Target, the flagellar secretion chaperone FliS from Oceanospirillales: MYTKGAKEYSQVSLQTEVMSADPHKLILMLMEGALTRLAMAKAHIEQNDIEAKNVKLSKAADIISALQESLDHDKGGEISANLERLYDYMTRRIFQANVHNDIDIINEVMGLMLEVKAGWEGIRSDFEQLKSQGKVAEAKVGNGLSV

Starting antibody Fv, its heavy (H:) and light (L:) chains each numbered sequentially: VH: EVQLVQSGPELKKPGASVKVSCKASGYTFTFYSINWVRQAPGQGLEWMGWIFALFGKPTYADDFKGRFVFSLDTSVSTAYLQISSLKAEDTAVYYCERGPFSYNWGQGTLVTVSS VL: DIQVTQSPSSLSASVGDRVTITCITSTDTYNISNWYQQKPGKVPKLLISGSSNLQPGVPSRFSGSGSGTDFTLTISSLQPEDVATYYCLQLHNALSTFGQGTKVEIK

All structures and binding outcomes here are computed predictions, not measurements.

## Trial 1: H:G99M + H:F101Y

In CDR-H3, H:Gly99 grazes target Glu115, and H:Phe101 rests against Asn107 and Glu108. Will FliS be bound less tightly after these swaps?

Prediction: Yes, far less tightly. No reliable binding arrangement emerges, and the starting design remains the incumbent. Methionine may crowd a spot that suits glycine, but the tyrosine could also be responsible.

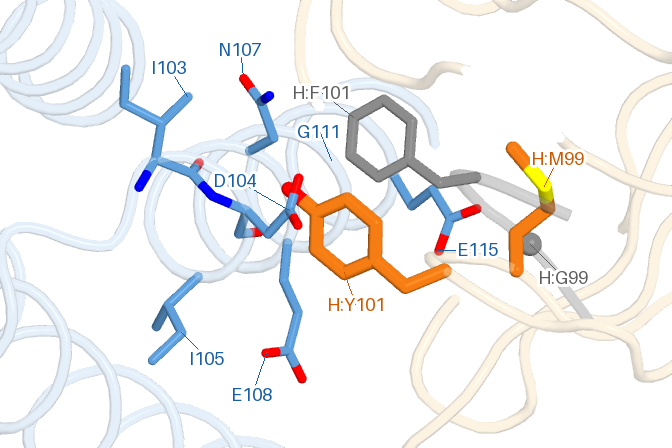
H:G99M + H:F101Y overlaid on the earlier pose near target Asn107, Glu108 and Glu115, with old side chains gray, new ones orange and target residues blue. In every panel, a dashed line is a polar contact in that particular model; the text goes by what most predictions agree on, which may be fewer bonds.

## Trial 2: H:P100I

H:Pro100, in CDR-H3, lies against target Gly111 and Glu115. What is the verdict on isoleucine here?

Prediction: Beneficial, so this becomes the incumbent. H:Ile100 contacts Leu114 and Glu115 and forms a backbone hydrogen bond to Glu115. The antibody repositions: H:Phe55 gains Trp120, while H:Tyr32 trades hydrogen bonds to Tyr89 and Glu108 for contact with Glu115. Isoleucine probably helps by offering both a nonpolar branch and the backbone NH that proline lacks.

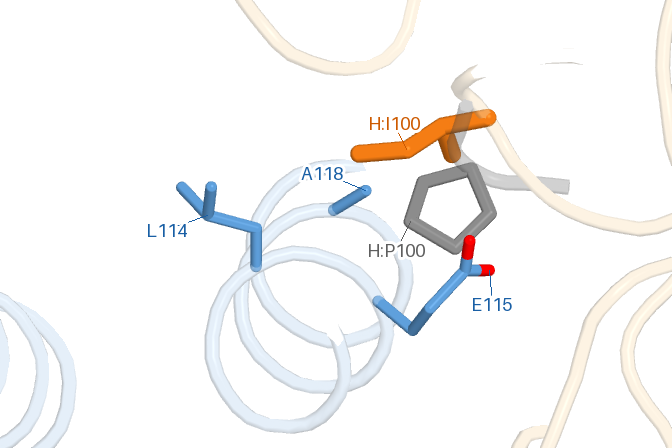
H:P100I beside target Leu114, Glu115 and Ala118, with the old binder overlaid on the new pose.

## Trial 3: L:N93G

L:Asn93, in CDR-L3, only brushes target Glu121. Is binding enhanced by glycine here?

Prediction: No, diminished, and the swap is dropped. L:Gly93 skims Ala118. The light chain gains contacts with Leu35 and Leu114, but H:Tyr32 loses Glu115 and H:Lys57 lies less snugly against Asp126. A more flexible loop may unsettle the fit elsewhere.

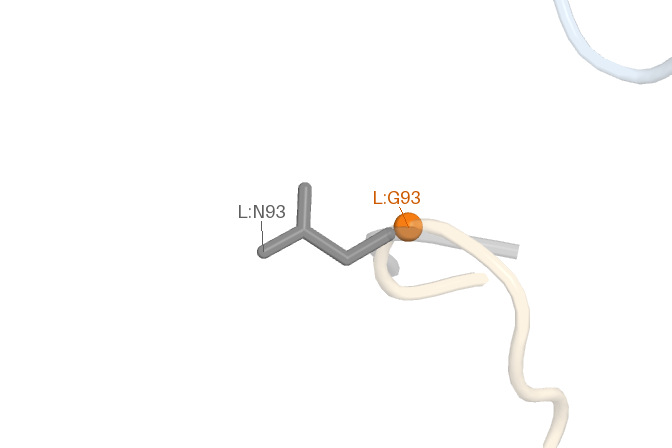
L:N93G with the old binder overlaid on the new pose and no target residue near enough to draw.

## Trial 4: H:F52Y + H:G56L

In CDR-H2, H:Phe52 leans on target Glu115, while H:Gly56 makes no lasting contact with FliS. Is this variant a stronger binder than the incumbent, or a weaker one?

Prediction: A stronger binder, and both swaps are carried forward. H:Tyr52 still meets Glu115 and H:Leu56 has no consistent partner, so the contacts do not explain the gain. The hydroxyl may suit its polar neighbour, or leucine may steady the loop.

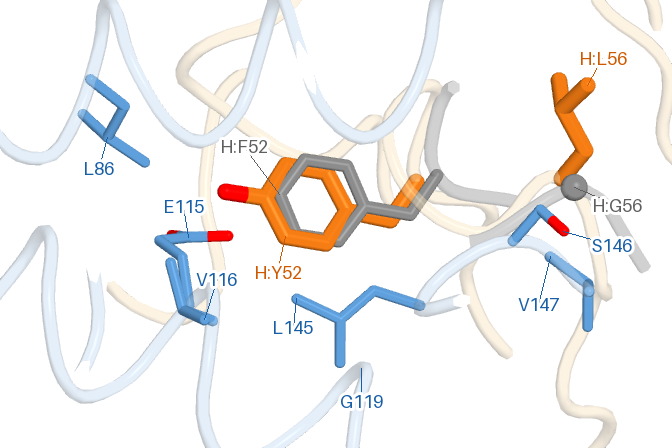
H:F52Y + H:G56L with target Leu86, Glu115, Val116, Gly119 and Leu145 to Val147.

## Trial 5: H:T30A + L:I32G

H:Thr30, in CDR-H1, grazes target Asn82 and Arg85, and L:Ile32, in CDR-L1, touches Leu114. Will these swaps loosen the hold on FliS?

Prediction: No, it is about equally tight, and the incumbent stays. H:Ala30 still skims Asn82, while L:Gly32 loses Leu114. Both side chains seem dispensable, unless their effects cancel.

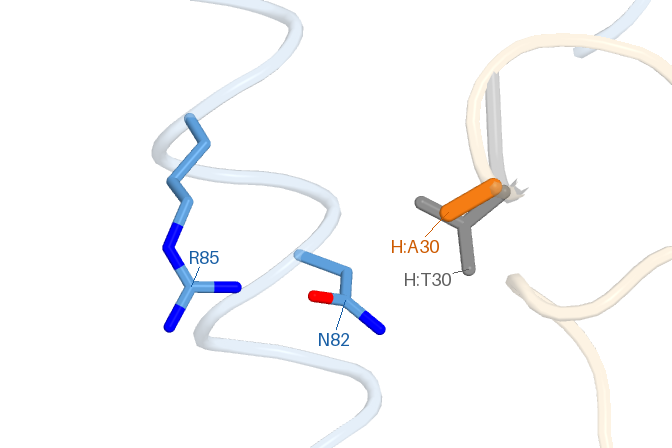
H:T30A beside target Asn82 and Arg85.

## Trial 6: H:I100S

H:Ile100 contacts target Leu114 and Glu115, and its backbone hydrogen-bonds to Glu115. What is the verdict on serine?

Prediction: Detrimental, so isoleucine stays. H:Ser100 keeps the backbone bond but loses the side-chain contacts, and the antibody sits differently. The hydrogen bond apparently needs nonpolar bulk alongside it.

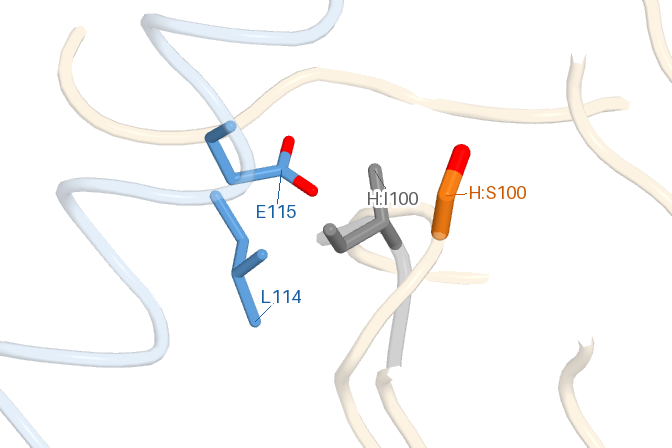
H:I100S beside target Leu114 and Glu115.

## Trial 7: H:I100K + L:A94R

H:Ile100 spans target Leu114 and Glu115, while L:Ala94, in CDR-L3, brushes Ala118 and Glu121. Is binding enhanced by two positive charges near these glutamates?

Prediction: No, greatly diminished, and neither swap is kept. H:Lys100 holds Glu115 but loses Leu114, and H:Tyr32 slips off Glu115. L:Arg94 reaches Ala118, Glu121 and Gly122. Neither new residue forms a salt bridge, so the charges may be partly buried without compensation.

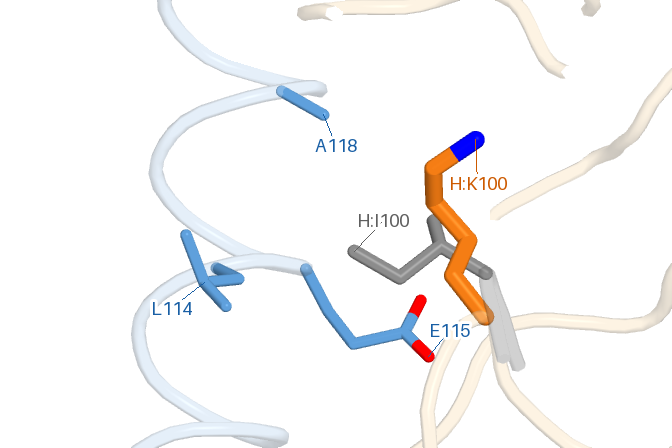
H:I100K beside target Leu114, Glu115 and Ala118.

## Trial 8: H:Y52R

The ring of H:Tyr52 rests against target Glu115. Does arginine make a stronger binder or a weaker one?

Prediction: A much weaker one, with no credible docked arrangement, so tyrosine stays. Although Glu115 is acidic, nonpolar Leu86, Leu112 and Val116 lie nearby and probably suit a ring better than a long, charged side chain.

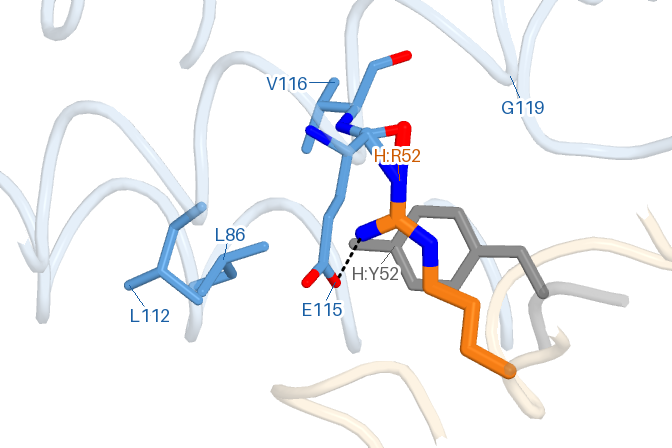
H:Y52R with target Leu86, Leu112, Glu115, Val116 and Gly119.

## Trial 9: H:S33Q

H:Ser33, in CDR-H1, hydrogen-bonds to target Glu115 through both backbone and side chain. Will FliS be bound less tightly with glutamine here?

Prediction: No, about equally tightly, and the incumbent stands. H:Gln33 keeps only the backbone bond, which suggests that the serine hydroxyl is not essential.

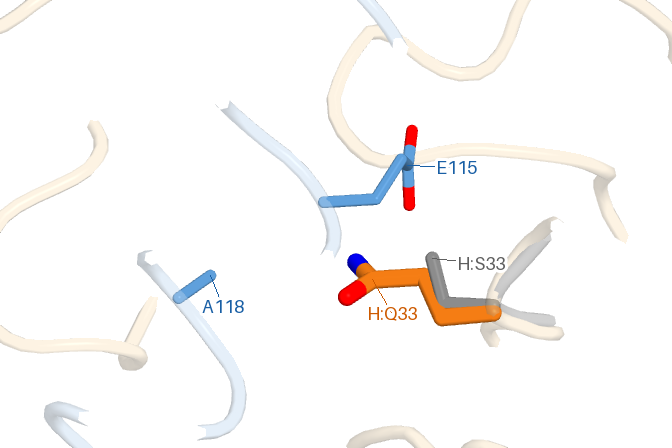
H:S33Q beside target Glu115 and Ala118.

## Trial 10: H:Y52H + L:A94F

H:Tyr52 lies against target Glu115, and L:Ala94 lightly touches Ala118 and Glu121. What is the verdict on this pair?

Prediction: Detrimental, and the pair is dropped. L:Phe94 settles on Ala118, but H:His52 hardly reaches Glu115 and H:Tyr32 loses it. Thinner coverage of Glu115 may be the cost, though either swap could be behind it.

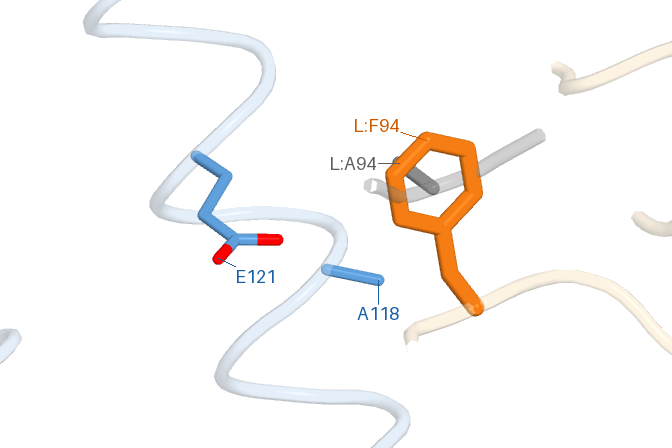
L:A94F beside target Ala118 and Glu121.

## Trial 11: H:F31I + H:L54F

H:Phe31, in CDR-H1, covers target Arg85, Leu86 and Tyr89, and H:Leu54, in CDR-H2, meets Asn82 and Leu83. Is binding enhanced by these swaps?

Prediction: No, sharply diminished, so the incumbent stays. H:Ile31 contacts Tyr89 and Leu112, while H:Phe54 adds Leu86. The antibody moves, parting H:Tyr32 from Glu115 and H:Phe101 from Leu114. Both replacements are nonpolar, so shape is the likely problem.

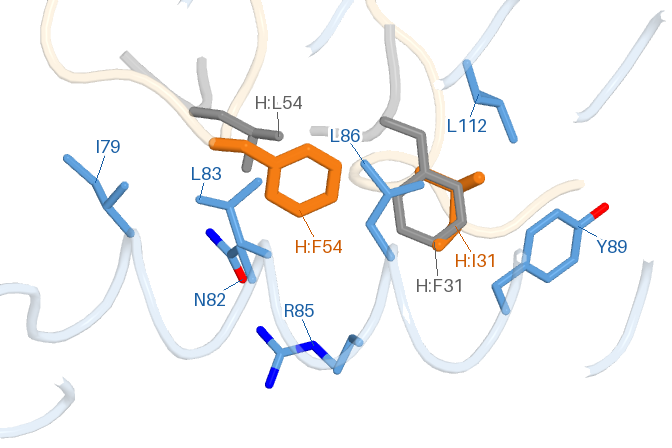
H:F31I + H:L54F with target Asn82, Leu83, Arg85, Leu86, Tyr89 and Leu112.

## Trial 12: H:F55G + H:Y103D

H:Phe55, in CDR-H2, nestles among target Val116, Gly119, Trp120 and Ile123, while H:Tyr103, in CDR-H3, grazes Gly111. Is this variant stronger or weaker than the incumbent?

Prediction: Far weaker, with no trustworthy placement on FliS, and it is discarded. Removing the ring probably empties a hydrophobic pocket, although the added negative charge may also hurt.

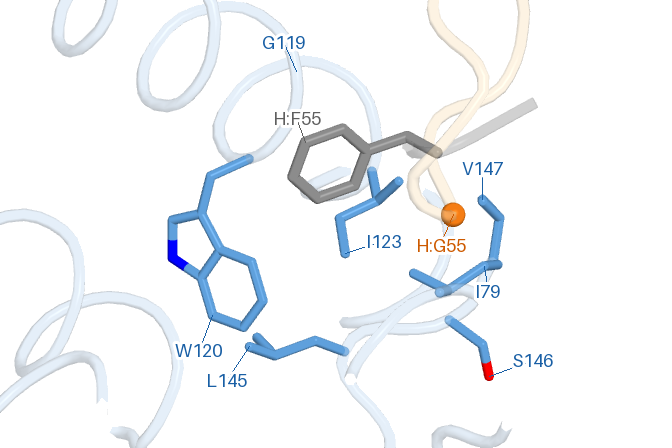
H:F55G overlaid on the earlier pose near target Gly119, Trp120 and Ile123.

## Trial 13: H:I100P

This swap restores the original proline where H:Ile100 touches target Leu114 and hydrogen-bonds to Glu115. Will FliS be bound less tightly?

Prediction: Yes, less tightly, so isoleucine stays. H:Pro100 returns to Gly111 and Glu115, without the backbone bond. As the antibody resettles, H:Tyr32 regains its bond to Glu108 but leaves Glu115, H:Trp50 loses Gly119, and H:Phe101 loses Leu114. Position 100 appears to influence how the whole heavy chain sits.

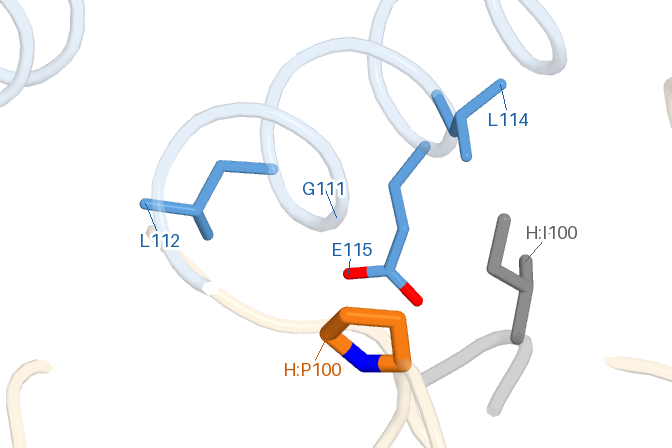
H:I100P with target Gly111, Leu112, Leu114 and Glu115.

## Trial 14: H:F31T + H:G99R

H:Phe31 lies across target Arg85, Leu86 and Tyr89, and H:Gly99 just reaches Glu115. What is the verdict on these swaps?

Prediction: Strongly detrimental, with no dependable bound arrangement, and neither is kept. Threonine cannot match the ring's coverage, and arginine may not fit in glycine's space. Either could account for the result.

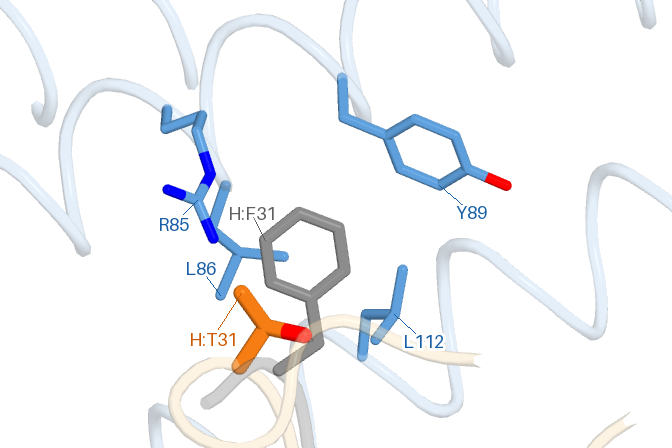
H:F31T overlaid on the earlier pose near target Arg85, Leu86, Tyr89 and Leu112.

## Trial 15: H:S33T + H:Y52F

H:Ser33 hydrogen-bonds twice to target Glu115, and H:Tyr52 rests against the same residue. Is binding enhanced by these conservative swaps?

Prediction: No, diminished, and the incumbent holds. H:Thr33 keeps both bonds and H:Phe52 keeps its contact, leaving no visible cause. The result fits a useful tyrosine hydroxyl, as does trial 4, but threonine's extra methyl could also matter.

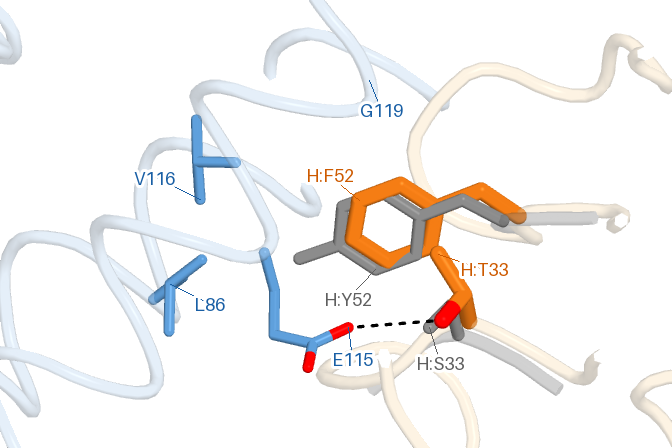
H:S33T + H:Y52F with target Leu86, Glu115, Val116 and Gly119.

## Trial 16: L:N53A

L:Asn53, in CDR-L2, brushes target Lys42 and Asn107. Does alanine make a stronger binder or a weaker one?

Prediction: Neither; it binds about equivalently and is not adopted. L:Ala53 makes no persistent contact, so this edge of the interface probably contributes little.

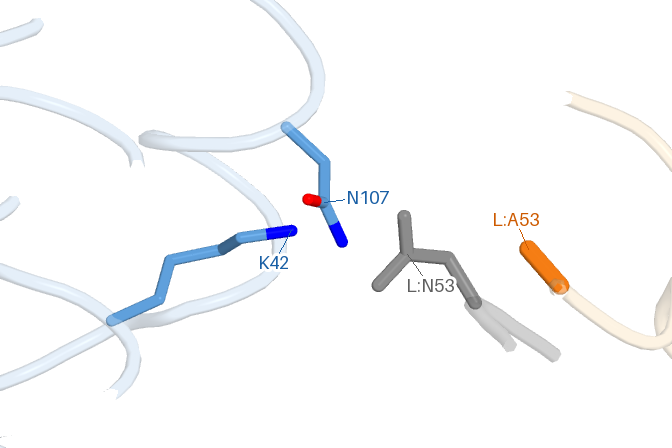
L:N53A beside target Lys42 and Asn107.

## Trial 17: H:F55Q + L:N53T

H:Phe55 sits among target Val116, Gly119, Trp120 and Ile123, while L:Asn53 skims Lys42 and Asn107. Will FliS be bound less tightly after these swaps?

Prediction: Yes, far less tightly, with no convincing complex, and the incumbent stays. Since L:53 tolerates alanine, polar glutamine in the hydrophobic pocket is the likelier cause, though it is not tested alone.

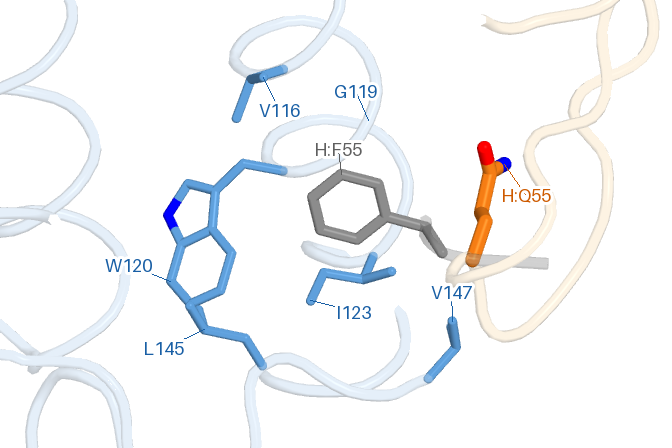
H:F55Q overlaid on the earlier pose near target Val116, Gly119, Trp120 and Ile123.

## The final design

The best design comes from trial 4 and carries H:F52Y + H:G56L + H:P100I. It is predicted to bind far better than the start, with moderate confidence in the modelled interface.

Final sequences: VH: EVQLVQSGPELKKPGASVKVSCKASGYTFTFYSINWVRQAPGQGLEWMGWIYALFLKPTYADDFKGRFVFSLDTSVSTAYLQISSLKAEDTAVYYCERGIFSYNWGQGTLVTVSS VL: DIQVTQSPSSLSASVGDRVTITCITSTDTYNISNWYQQKPGKVPKLLISGSSNLQPGVPSRFSGSGSGTDFTLTISSLQPEDVATYYCLQLHNALSTFGQGTKVEIK

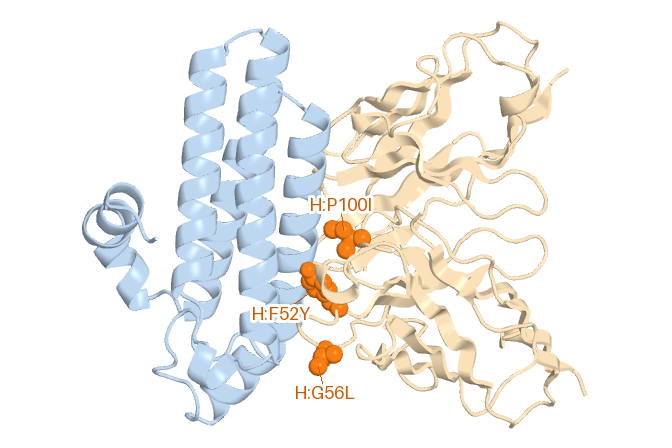
The whole final complex, with FliS pale blue, the antibody pale orange and side chains that differ from the start as orange spheres.

## What FliS wants from a binder

The predictions favor a heavy-chain grip centred on target Glu115, which is surrounded by H:Tyr32, H:Ser33, H:Tyr52 and H:Ile100. The clearest preference is at H:100, for a nonpolar side chain that reaches Leu114 and a backbone NH free to bond with Glu115. At H:52 they favor an aromatic ring, with tyrosine and H:Leu56 succeeding as a pair. H:33 accepts serine or glutamine, both keeping the backbone bond.

Around this centre, they favor keeping H:Phe55 against Val116, Gly119, Trp120 and Ile123, H:Phe31 across Arg85, Leu86 and Tyr89, H:Leu54 beside Asn82 and Leu83, and glycine at H:99, although the evidence here comes from paired swaps. H:Lys57 supplies a salt bridge to Asp126. H:30, L:32 and L:53 appear to tolerate smaller residues.

The predictions disfavor proline or serine at H:100, glycine at L:93, and variants that remove either flanking phenylalanine. They also warn against adding positive charge simply because Glu115 is near: every variant with arginine or lysine at H:52, H:99 or H:100 is predicted to bind far worse.